The target is the alpha-galactosidase NEW3 domain-containing protein from Haloarcula.

Target sequence: MRTRRTVLALSAGALCLAGCGAPGGSNSGLTIEAADATAAPGETARIEVQASSIGVQTWQLADIPQSWQVTHENFEPQPTAVRESYPPELVWDPVADSVTGSLVVAVPDEASPGEYTLAVEAGTDTSDERVVSEATVTVEA

Starting minibinder sequence: GEVYFYREDDYYYLDFYVDGRLVMEAEYRRGYPFISILYPYGARERYRREFRRIKRLFRRLLREALQ

The predicted pose of the binder on its target:
């Protein structure tokens, strides 16, 4: 994926703070943690996310069926931008030192009880480095 | 609002501006089956009808460019 985020930053009237492509100064504090969650069929499961030094966040629905809806809520600081793609991406430009928020999984009424995995992935704006945290959604009987 | 459709390397872009501010950028990478839409947080709700119209325009322009 080519990085076009600088276009968005410039159009917002702020000069580009993404200092960007400097390979040597890139941060080493990139982390992400996603907590496990539990819900009954017909309810929502809320995966709490904490991240540091994060420029992008996405998620993969590997074990979670595509028909289940996954949305994001209450990220602080609020993302600068959103990319609607597969996978979806939340963007912080400039990179955010510390982020908290939630991914919300709608569990359909007919969901089978069991454990389902969602992978939450994070990166910076300056490298291909990615870190991943897996969260288990437990659907109760 | 203003629309700019352009190519850089293997990427095609459509940038949509309202009042001089970028509202959305559609992106397609040649050889990949997905279109992505990048937008400032909150813009999708604010410009809902424009988003639908501009997404359709991008798909049309891509079909023409990729023949």
């Amino acid at each position: 994926m080519r990085t076009r985020r600088t276009v968005l930053a410039l159009s917002a009237g702020a000069l580009c703070l993404a200092g960007c492509g400097a390979p040597g100064g890139s941060n080493s504090g990139l982390t992400i943690e996603a907590a496990d969650a539990t819900a009954a069929p017909g309810e929502t499961a809320r995966i709490e996310v904490q991240a540091s030094s994060i420029g992008v966040q996405t998620w993969q629905l590997a074990d979670i069926p595509q028909s289940w809806q996954v949305t994001h809520e209450n990220f602080e600081p609020q993302p600068t931008a959103v990319r609607e793609s597969y996978p979806p991406e939340l963007v912080w430009d400039p990179v955010a030192d510390s982020v908290t928020g939630s991914l919300v999984v709608a569990v359909p009424d007919e969901a089978s009880p069991g454990e389902y995995t969602l992978a939450v992935e994070a990166g910076t704006d300056t490298s291909d480095e990615r870190v991943v945290s897996e969260a288990t959604v437990t659907v109760e009987a | 609002g203003e629309v700019y459709f352009y190519r850089e390397d293997d990427y095609y872009y459509l940038d949509f501006y309202v009042d001089g501010r970028l509202v959305m950028e559609a992106e397609y990478r040649r050889g990949y089956p997905f279109i992505s839409i990048l937008y400032p947080y909150g813009a999708r709700e604010r410009y809902r009808r424009e988003f639908r119209r501009i997404k359709r325009l991008f798909r049309r322009l891509l079909r023409e460019a990729l023949q």

All structures here are computed models of the target with its binder, and the binding outcomes are predictions drawn from them, not measurements.

## Candidate 1: R44L

The mutation R44L leaves predicted affinity about the same. Arg44, in a binder loop, lies against the target's Glu84 and forms a salt bridge with it. Leucine has no charge and only grazes that residue, while binder Leu22 picks up a contact with target Leu10. The salt bridge appears dispensable, although the new contact may offset its loss. The starting design remains the parent sequence.

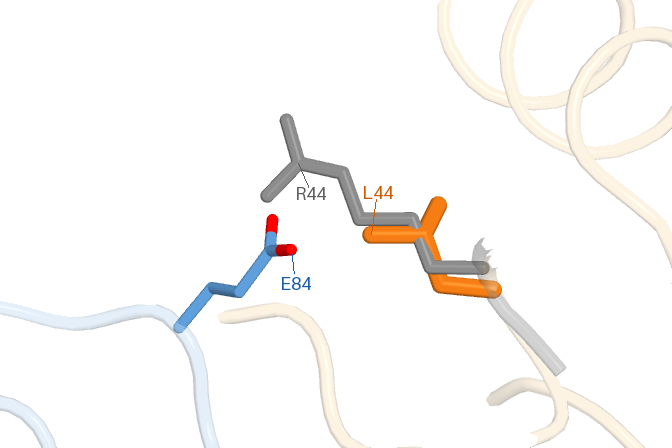
R44L near target Glu84, with the old side chain in gray, the new one in orange and the target in blue. Only one of the repeated predictions is pictured each time, with dashes for its possible hydrogen bonds; a bond that most other predictions lack is treated as absent in the text.

## Candidate 2: Y41N

With Y41N, the candidate ranks far lower. Tyr41, in a binder loop, rests against the target's Gln78, Pro79 and Val82, and its backbone hydrogen bonds to that of Thr80. The asparagine variant cannot be placed on the target with confidence, so its contacts are unknown. A small polar amide is probably a poor substitute for the broad surface of the ring.

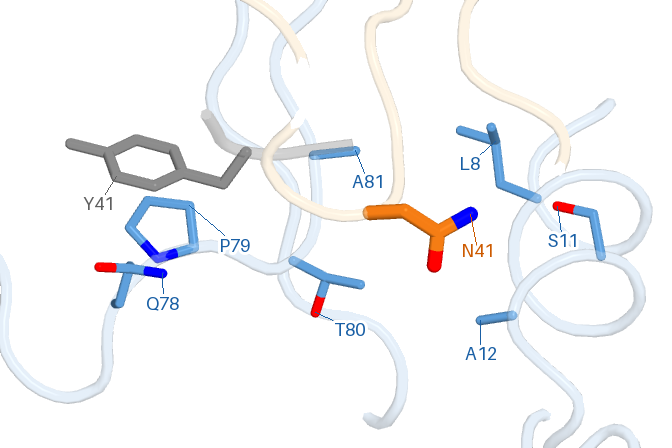
Y41N laid onto the earlier design's pose, near target residues including Gln78, Pro79, Thr80 and Ala81.

## Candidate 3: Y41H

Histidine at the same position, Y41H, lowers predicted affinity. The binder settles differently, with His41 keeping the backbone bond to target Thr80 and the packing against Gln78 and Pro79. It adds a hydrogen bond to Gln78 but no longer reaches Val82. The smaller ring seems to recover only part of what tyrosine supplies, even with the added bond.

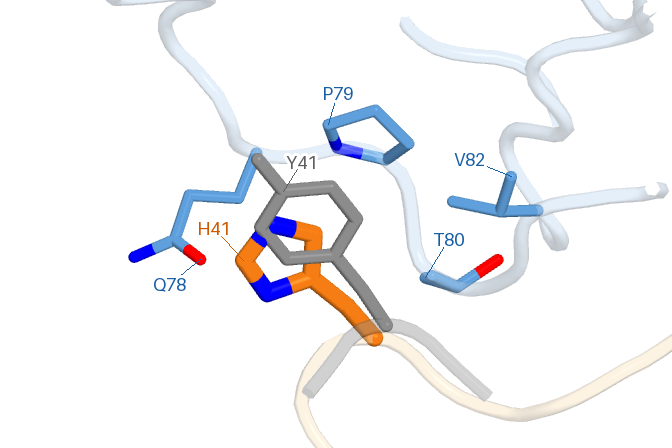
Y41H with target Gln78, Pro79, Thr80 and Val82, the old binder laid onto the new pose.

## Candidate 4: L38Y

The candidate carrying L38Y ranks higher. Leu38, on the binder's fourth strand, contacts target Leu8 and Arg83, whereas tyrosine lies against Ala81 and Arg83. The binder repositions, and its Ser36 loses a hydrogen bond to Arg83. A broad aromatic ring can cover both an alanine methyl group and the long side chain of arginine, which plausibly outweighs the lost bond. This candidate becomes the parent sequence.

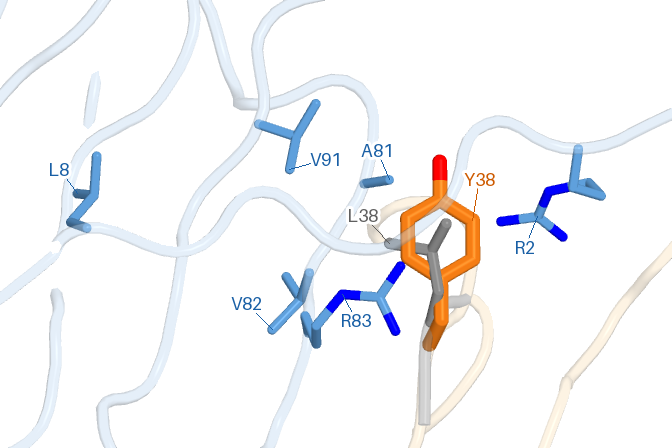
L38Y among target residues including Leu8, Ala81, Val82 and Arg83.

## Candidate 5: I37M

Predicted affinity is essentially unchanged by I37M. Ile37, on the fourth strand, makes a backbone hydrogen bond with target Glu84. Methionine preserves it and adds side-chain contact with the same residue, to no evident benefit. The useful part of this position may be its main chain, which both residues offer equally. The mutation is not kept.

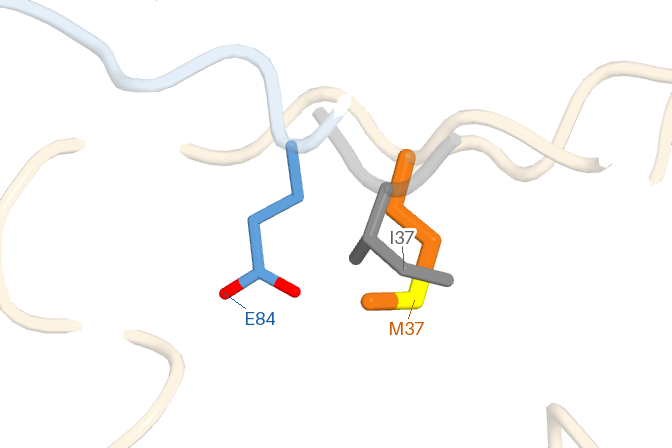
I37M beside target Glu84.

## Candidate 6: E27P

E27P ranks lower than the parent sequence. Glu27, on the binder's third strand, packs against target Arg5 and pairs with its charge, while proline makes no lasting contact. The binder moves, bringing its Glu8 against Arg5 and its Asp15 and Glu25 into salt bridges with target Arg4. These gains do not rescue the candidate. The loss of the acid may be responsible, and proline, lacking a backbone NH, may also disturb the strand.

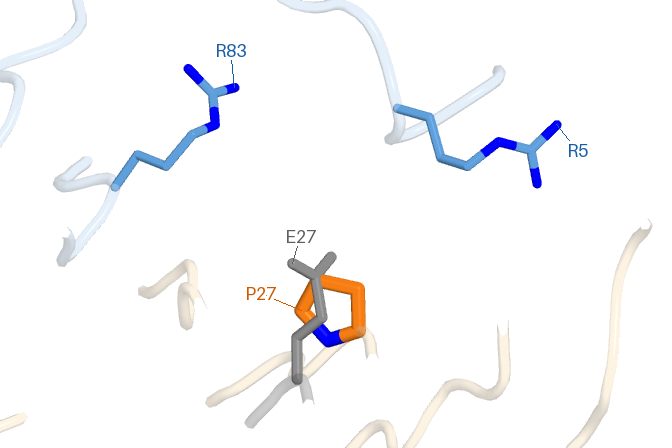
E27P with target Arg5 and Arg83.

## Candidate 7: S36N

Replacing Ser36 with asparagine, S36N, gives a lower predicted affinity. On the binder's fourth strand, both side chains only brush the target's Arg83, Glu84 and Ser85, so the contacts do not explain the decline. The larger amide may simply be harder to accommodate beside the paired strands.

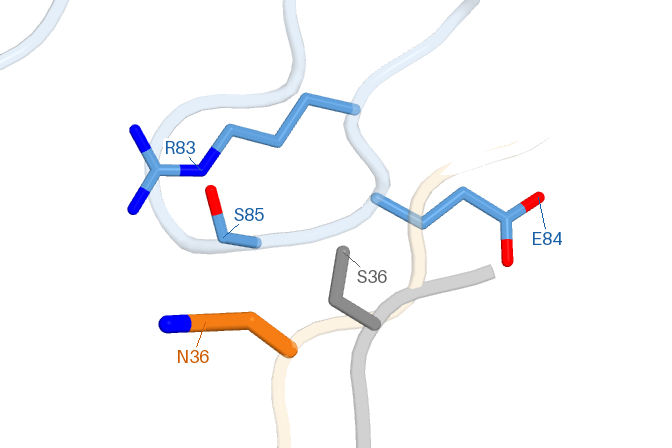
S36N alongside target Arg83, Glu84 and Ser85.

## Candidate 8: Y38H

The Y38H candidate also ranks lower. Where binder Tyr38 lies firmly against target Ala81 and Arg83, histidine makes only glancing contact with these residues and Val82, and the binder's placement changes. An aromatic ring alone is apparently not enough. Tyrosine's advantage over both leucine and histidine suggests that the reach and breadth of the side chain matter.

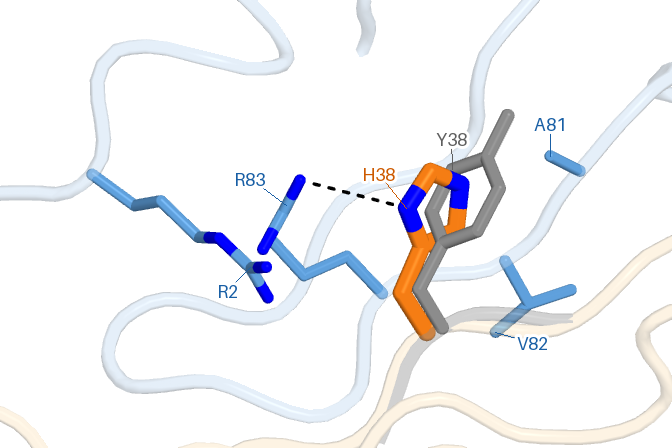
Y38H with target Arg2, Ala81, Val82 and Arg83.

## Candidate 9: R44P

Predicted affinity is far lower with R44P. Binder Arg44 pairs with target Glu84 in the parent sequence, but the proline variant yields no reliable model of the complex. Since leucine gave up the same salt bridge without penalty, charge is unlikely to be the explanation. More probably, proline's constrained backbone distorts the loop that also carries Tyr41.

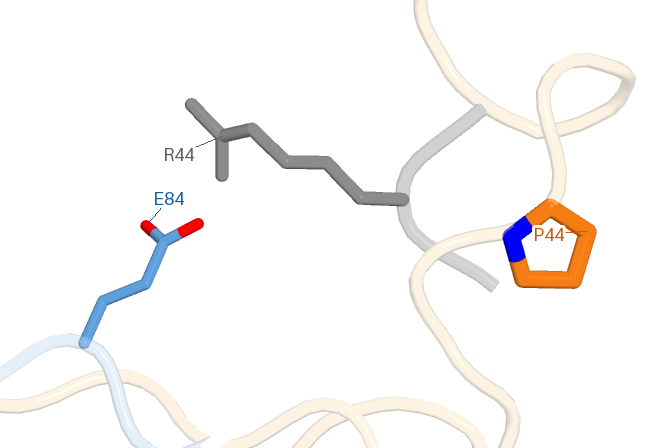
R44P laid onto the earlier design's pose, near target Glu84.

## Candidate 10: V3E

The mutation V3E raises predicted affinity. Position 3 lies on the binder's first strand, and neither valine nor glutamate has a persistent contact with the target, so the interface offers no direct explanation. Added negative charge might suit a site bearing several arginines, but this is conjecture. Glu3 joins Tyr38 in the parent sequence.

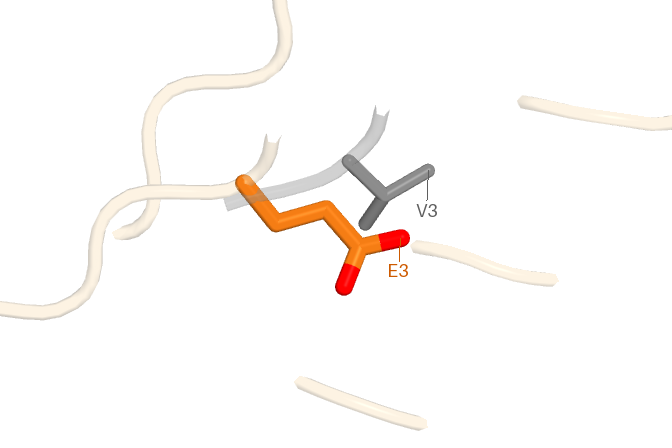
V3E, with no target residue close enough to be drawn.

## Candidate 11: M24F

With M24F, the candidate ranks higher. Neither residue at this position on the binder's third strand engages the target steadily. Elsewhere, however, binder Ser36 now packs against target Arg83 and Ser85. The larger, more rigid phenylalanine may adjust the binder's internal packing and so help present the fourth strand. The mutation is carried forward with Glu3 and Tyr38.

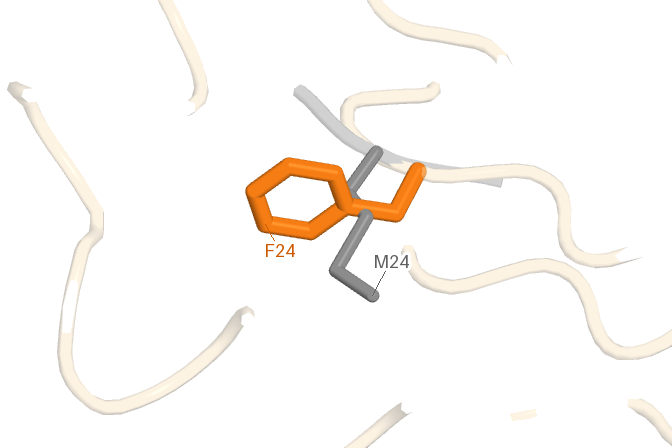
M24F, with no target residue near enough to show.

## Candidate 12: R21E

R21E makes no appreciable difference to the ranking. Position 21, on the binder's third strand, stays clear of the target with either charge. This result cautions against reading V3E as a general reward for making the binder more acidic. The parent sequence keeps Arg21.

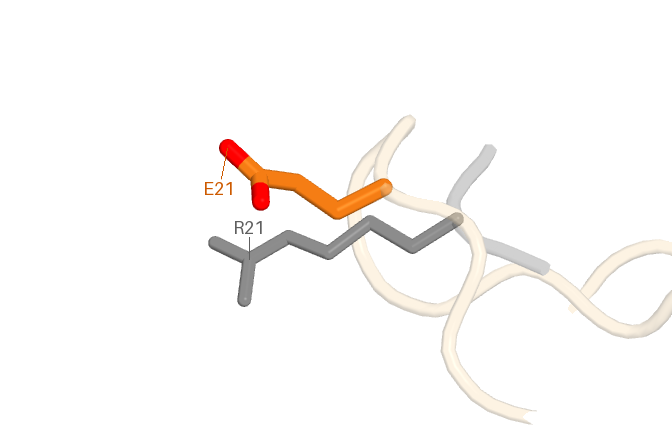
R21E, with no target residue within drawing range.

## Candidate 13: F51I

The F51I candidate ranks far lower. Phe51, on the binder's helix, has only a marginal contact with target Glu84, and isoleucine has none that persists. The binder adopts a different position, in which its Glu25 pairs with target Arg83, Ile37 meets Glu84 and Tyr41 meets Ala81. Losing so faint a contact hardly accounts for so large a decline. The ring more likely supports the binder's own structure, a role that a smaller, branched side chain may fill poorly.

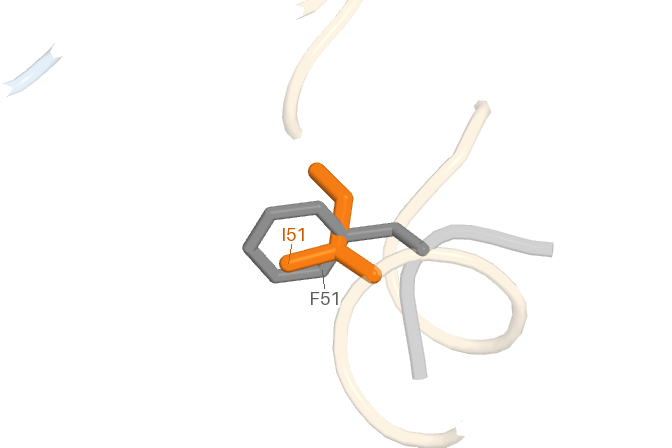
F51I with the old binder laid onto the new pose and no target residue close enough to be drawn.

## Candidate 14: Y39M

Predicted affinity holds about level with Y39M. Tyr39, on the binder's fourth strand, lies against target Val82 and Glu84, hydrogen bonds to Glu84, and makes a backbone bond with Val82. Methionine retains only the backbone bond. As at position 37, main-chain pairing seems to count for more than the side-chain contacts. Tyr39 stays in the parent sequence.

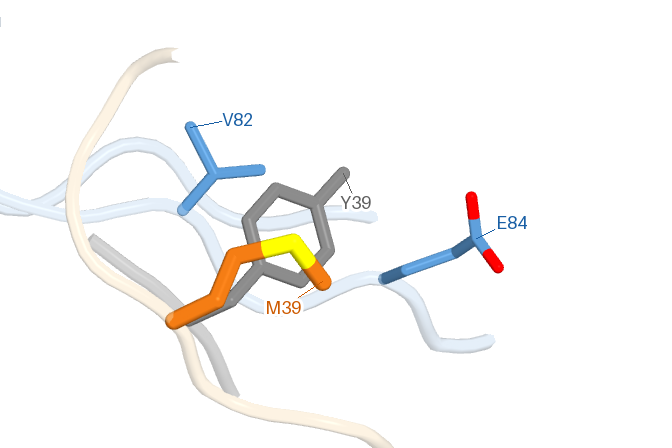
Y39M with target Val82 and Glu84.

## Candidate 15: F51W

Tryptophan in the helix, F51W, ranks on a par with the parent sequence. Trp51 makes fuller contact with target Glu84 than phenylalanine does, but binder Ser36 loses its packing against target Arg83 and Ser85. These changes may cancel. Taken with F51I, the result suggests that position 51 needs aromatic bulk, which either ring can provide. Phe51 is retained.

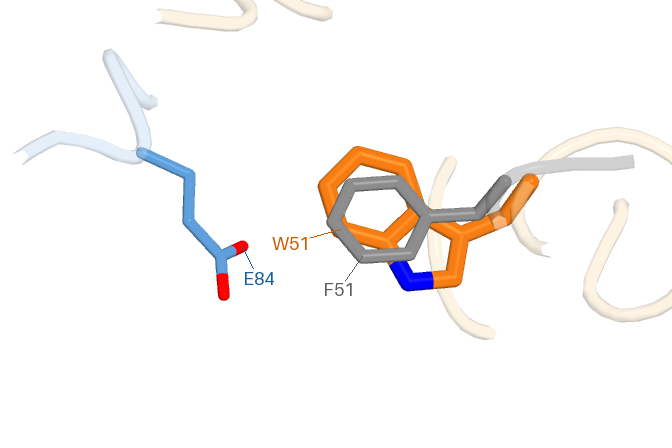
F51W near target Glu84.

## Candidate 16: P40R

P40R neither raises nor lowers predicted affinity appreciably. At the end of the binder's fourth strand, proline and arginine alike only skim target Thr80 and Ala81. Binder Asp15 gains a salt bridge to target Arg2, and Phe51 closes against Glu84, without a better rank. Position 40 appears tolerant, perhaps because its side chain is so little engaged. The mutation is not adopted.

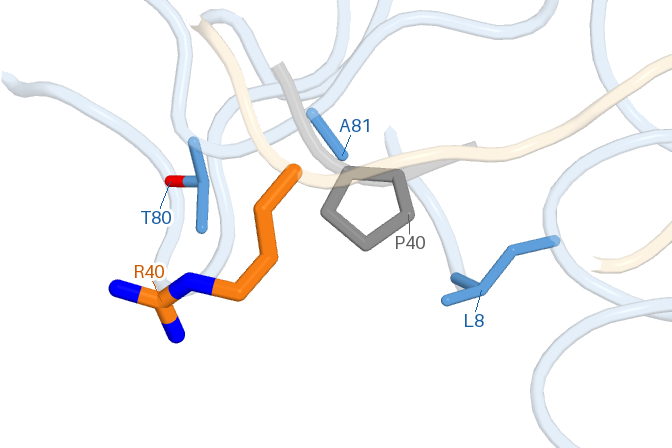
P40R with target Leu8, Thr80 and Ala81.

## Candidate 17: Y11A

The candidate with Y11A ranks about the same. Tyr11, on the binder's second strand, has no sustained contact with the target, and neither does alanine. Unlike the ring at position 51, this one appears unnecessary even as indirect support. The parent sequence is unchanged.

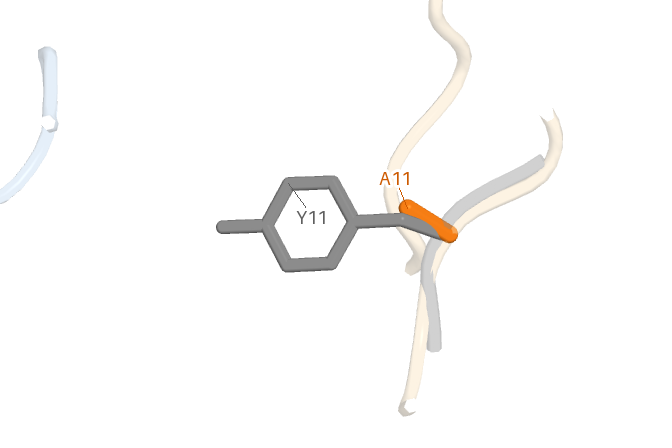
Y11A with the old binder laid onto the new pose and no target residue near enough to show.

## Candidate 18: Y41L

Y41L lowers predicted affinity. In the current parent sequence, Tyr41 spreads across the target's His72, Gln78, Pro79, Thr80 and Val82, with a hydrogen bond to His72 as well as the backbone bond to Thr80. Leucine keeps only that backbone bond and the packing against Gln78. Hydrophobicity alone thus seems insufficient. Like asparagine and histidine, leucine probably lacks the size to span this patch.

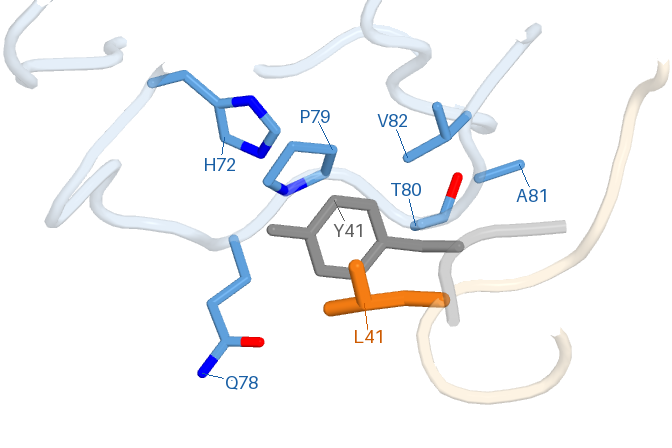
Y41L among target His72, Gln78, Pro79, Thr80, Ala81 and Val82.

## Candidate 19: E27W

With E27W, predicted affinity is far lower. Binder Glu27 now forms its salt bridge with target Arg83. Tryptophan lies against that arginine but cannot balance its charge, and binder Ser36 loses contact with target Ser85. Both proline and tryptophan do worse than glutamate, suggesting that an acid suits this position whether its partner is Arg5 or Arg83. Tryptophan's bulk may add to the cost.

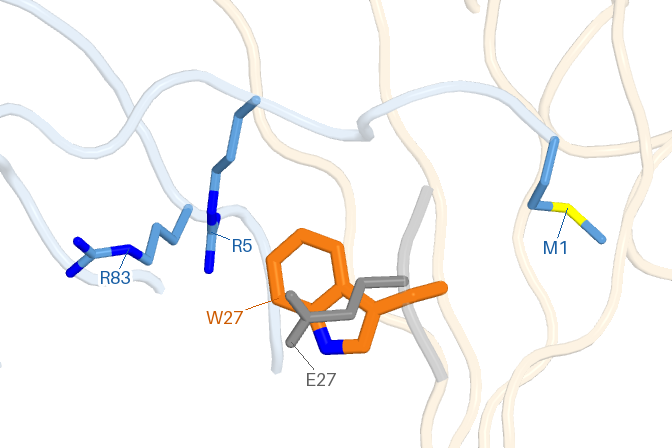
E27W with target Met1, Arg5 and Arg83.

## The final design

The best design is candidate 11, which combines V3E, M24F and L38Y. It ranks far higher than the starting design, and its interface is predicted with confidence.

Final sequence: GEEYFYREDDYYYLDFYVDGRLVFEAEYRRGYPFISIYYPYGARERYRREFRRIKRLFRRLLREALQ

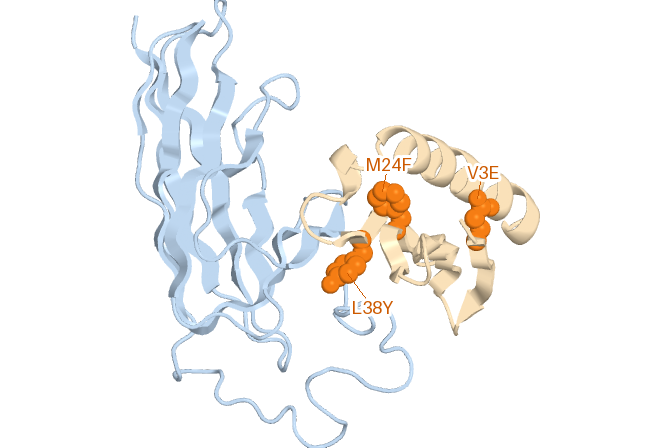
The final complex, with the target in pale blue, the binder in pale orange and the side chains that differ from the start as orange spheres.

## What the target wants from a binder

The predictions favor a binder that pairs its backbone with the target strand from Thr80 to Glu84, using positions 37, 39 and 41. Methionine is tolerated at 37 or 39, but side-chain identity matters at 38 and 41. Tyrosine is the best residue tried at both, covering target Ala81 and Arg83 from position 38 and reaching from His72 to Pro79 and Val82 from position 41. Binder position 27 is best served by glutamate, facing a target arginine, and position 36 by serine rather than asparagine.

In the final model, binder Glu8 and Tyr13 also engage target Arg4 and Arg5, and binder Phe34 meets target Tyr86, although no mutation tests these contacts. Away from direct contact, the predictions favor Glu3, Phe24 and a large aromatic residue at 51.

The changes to avoid are smaller side chains at 38, 41 and 51, loss of the acid at 27, and proline at 44, even though the salt bridge there appears optional. Extra contacts alone are a poor guide, since several candidates gain them without any rise in predicted affinity.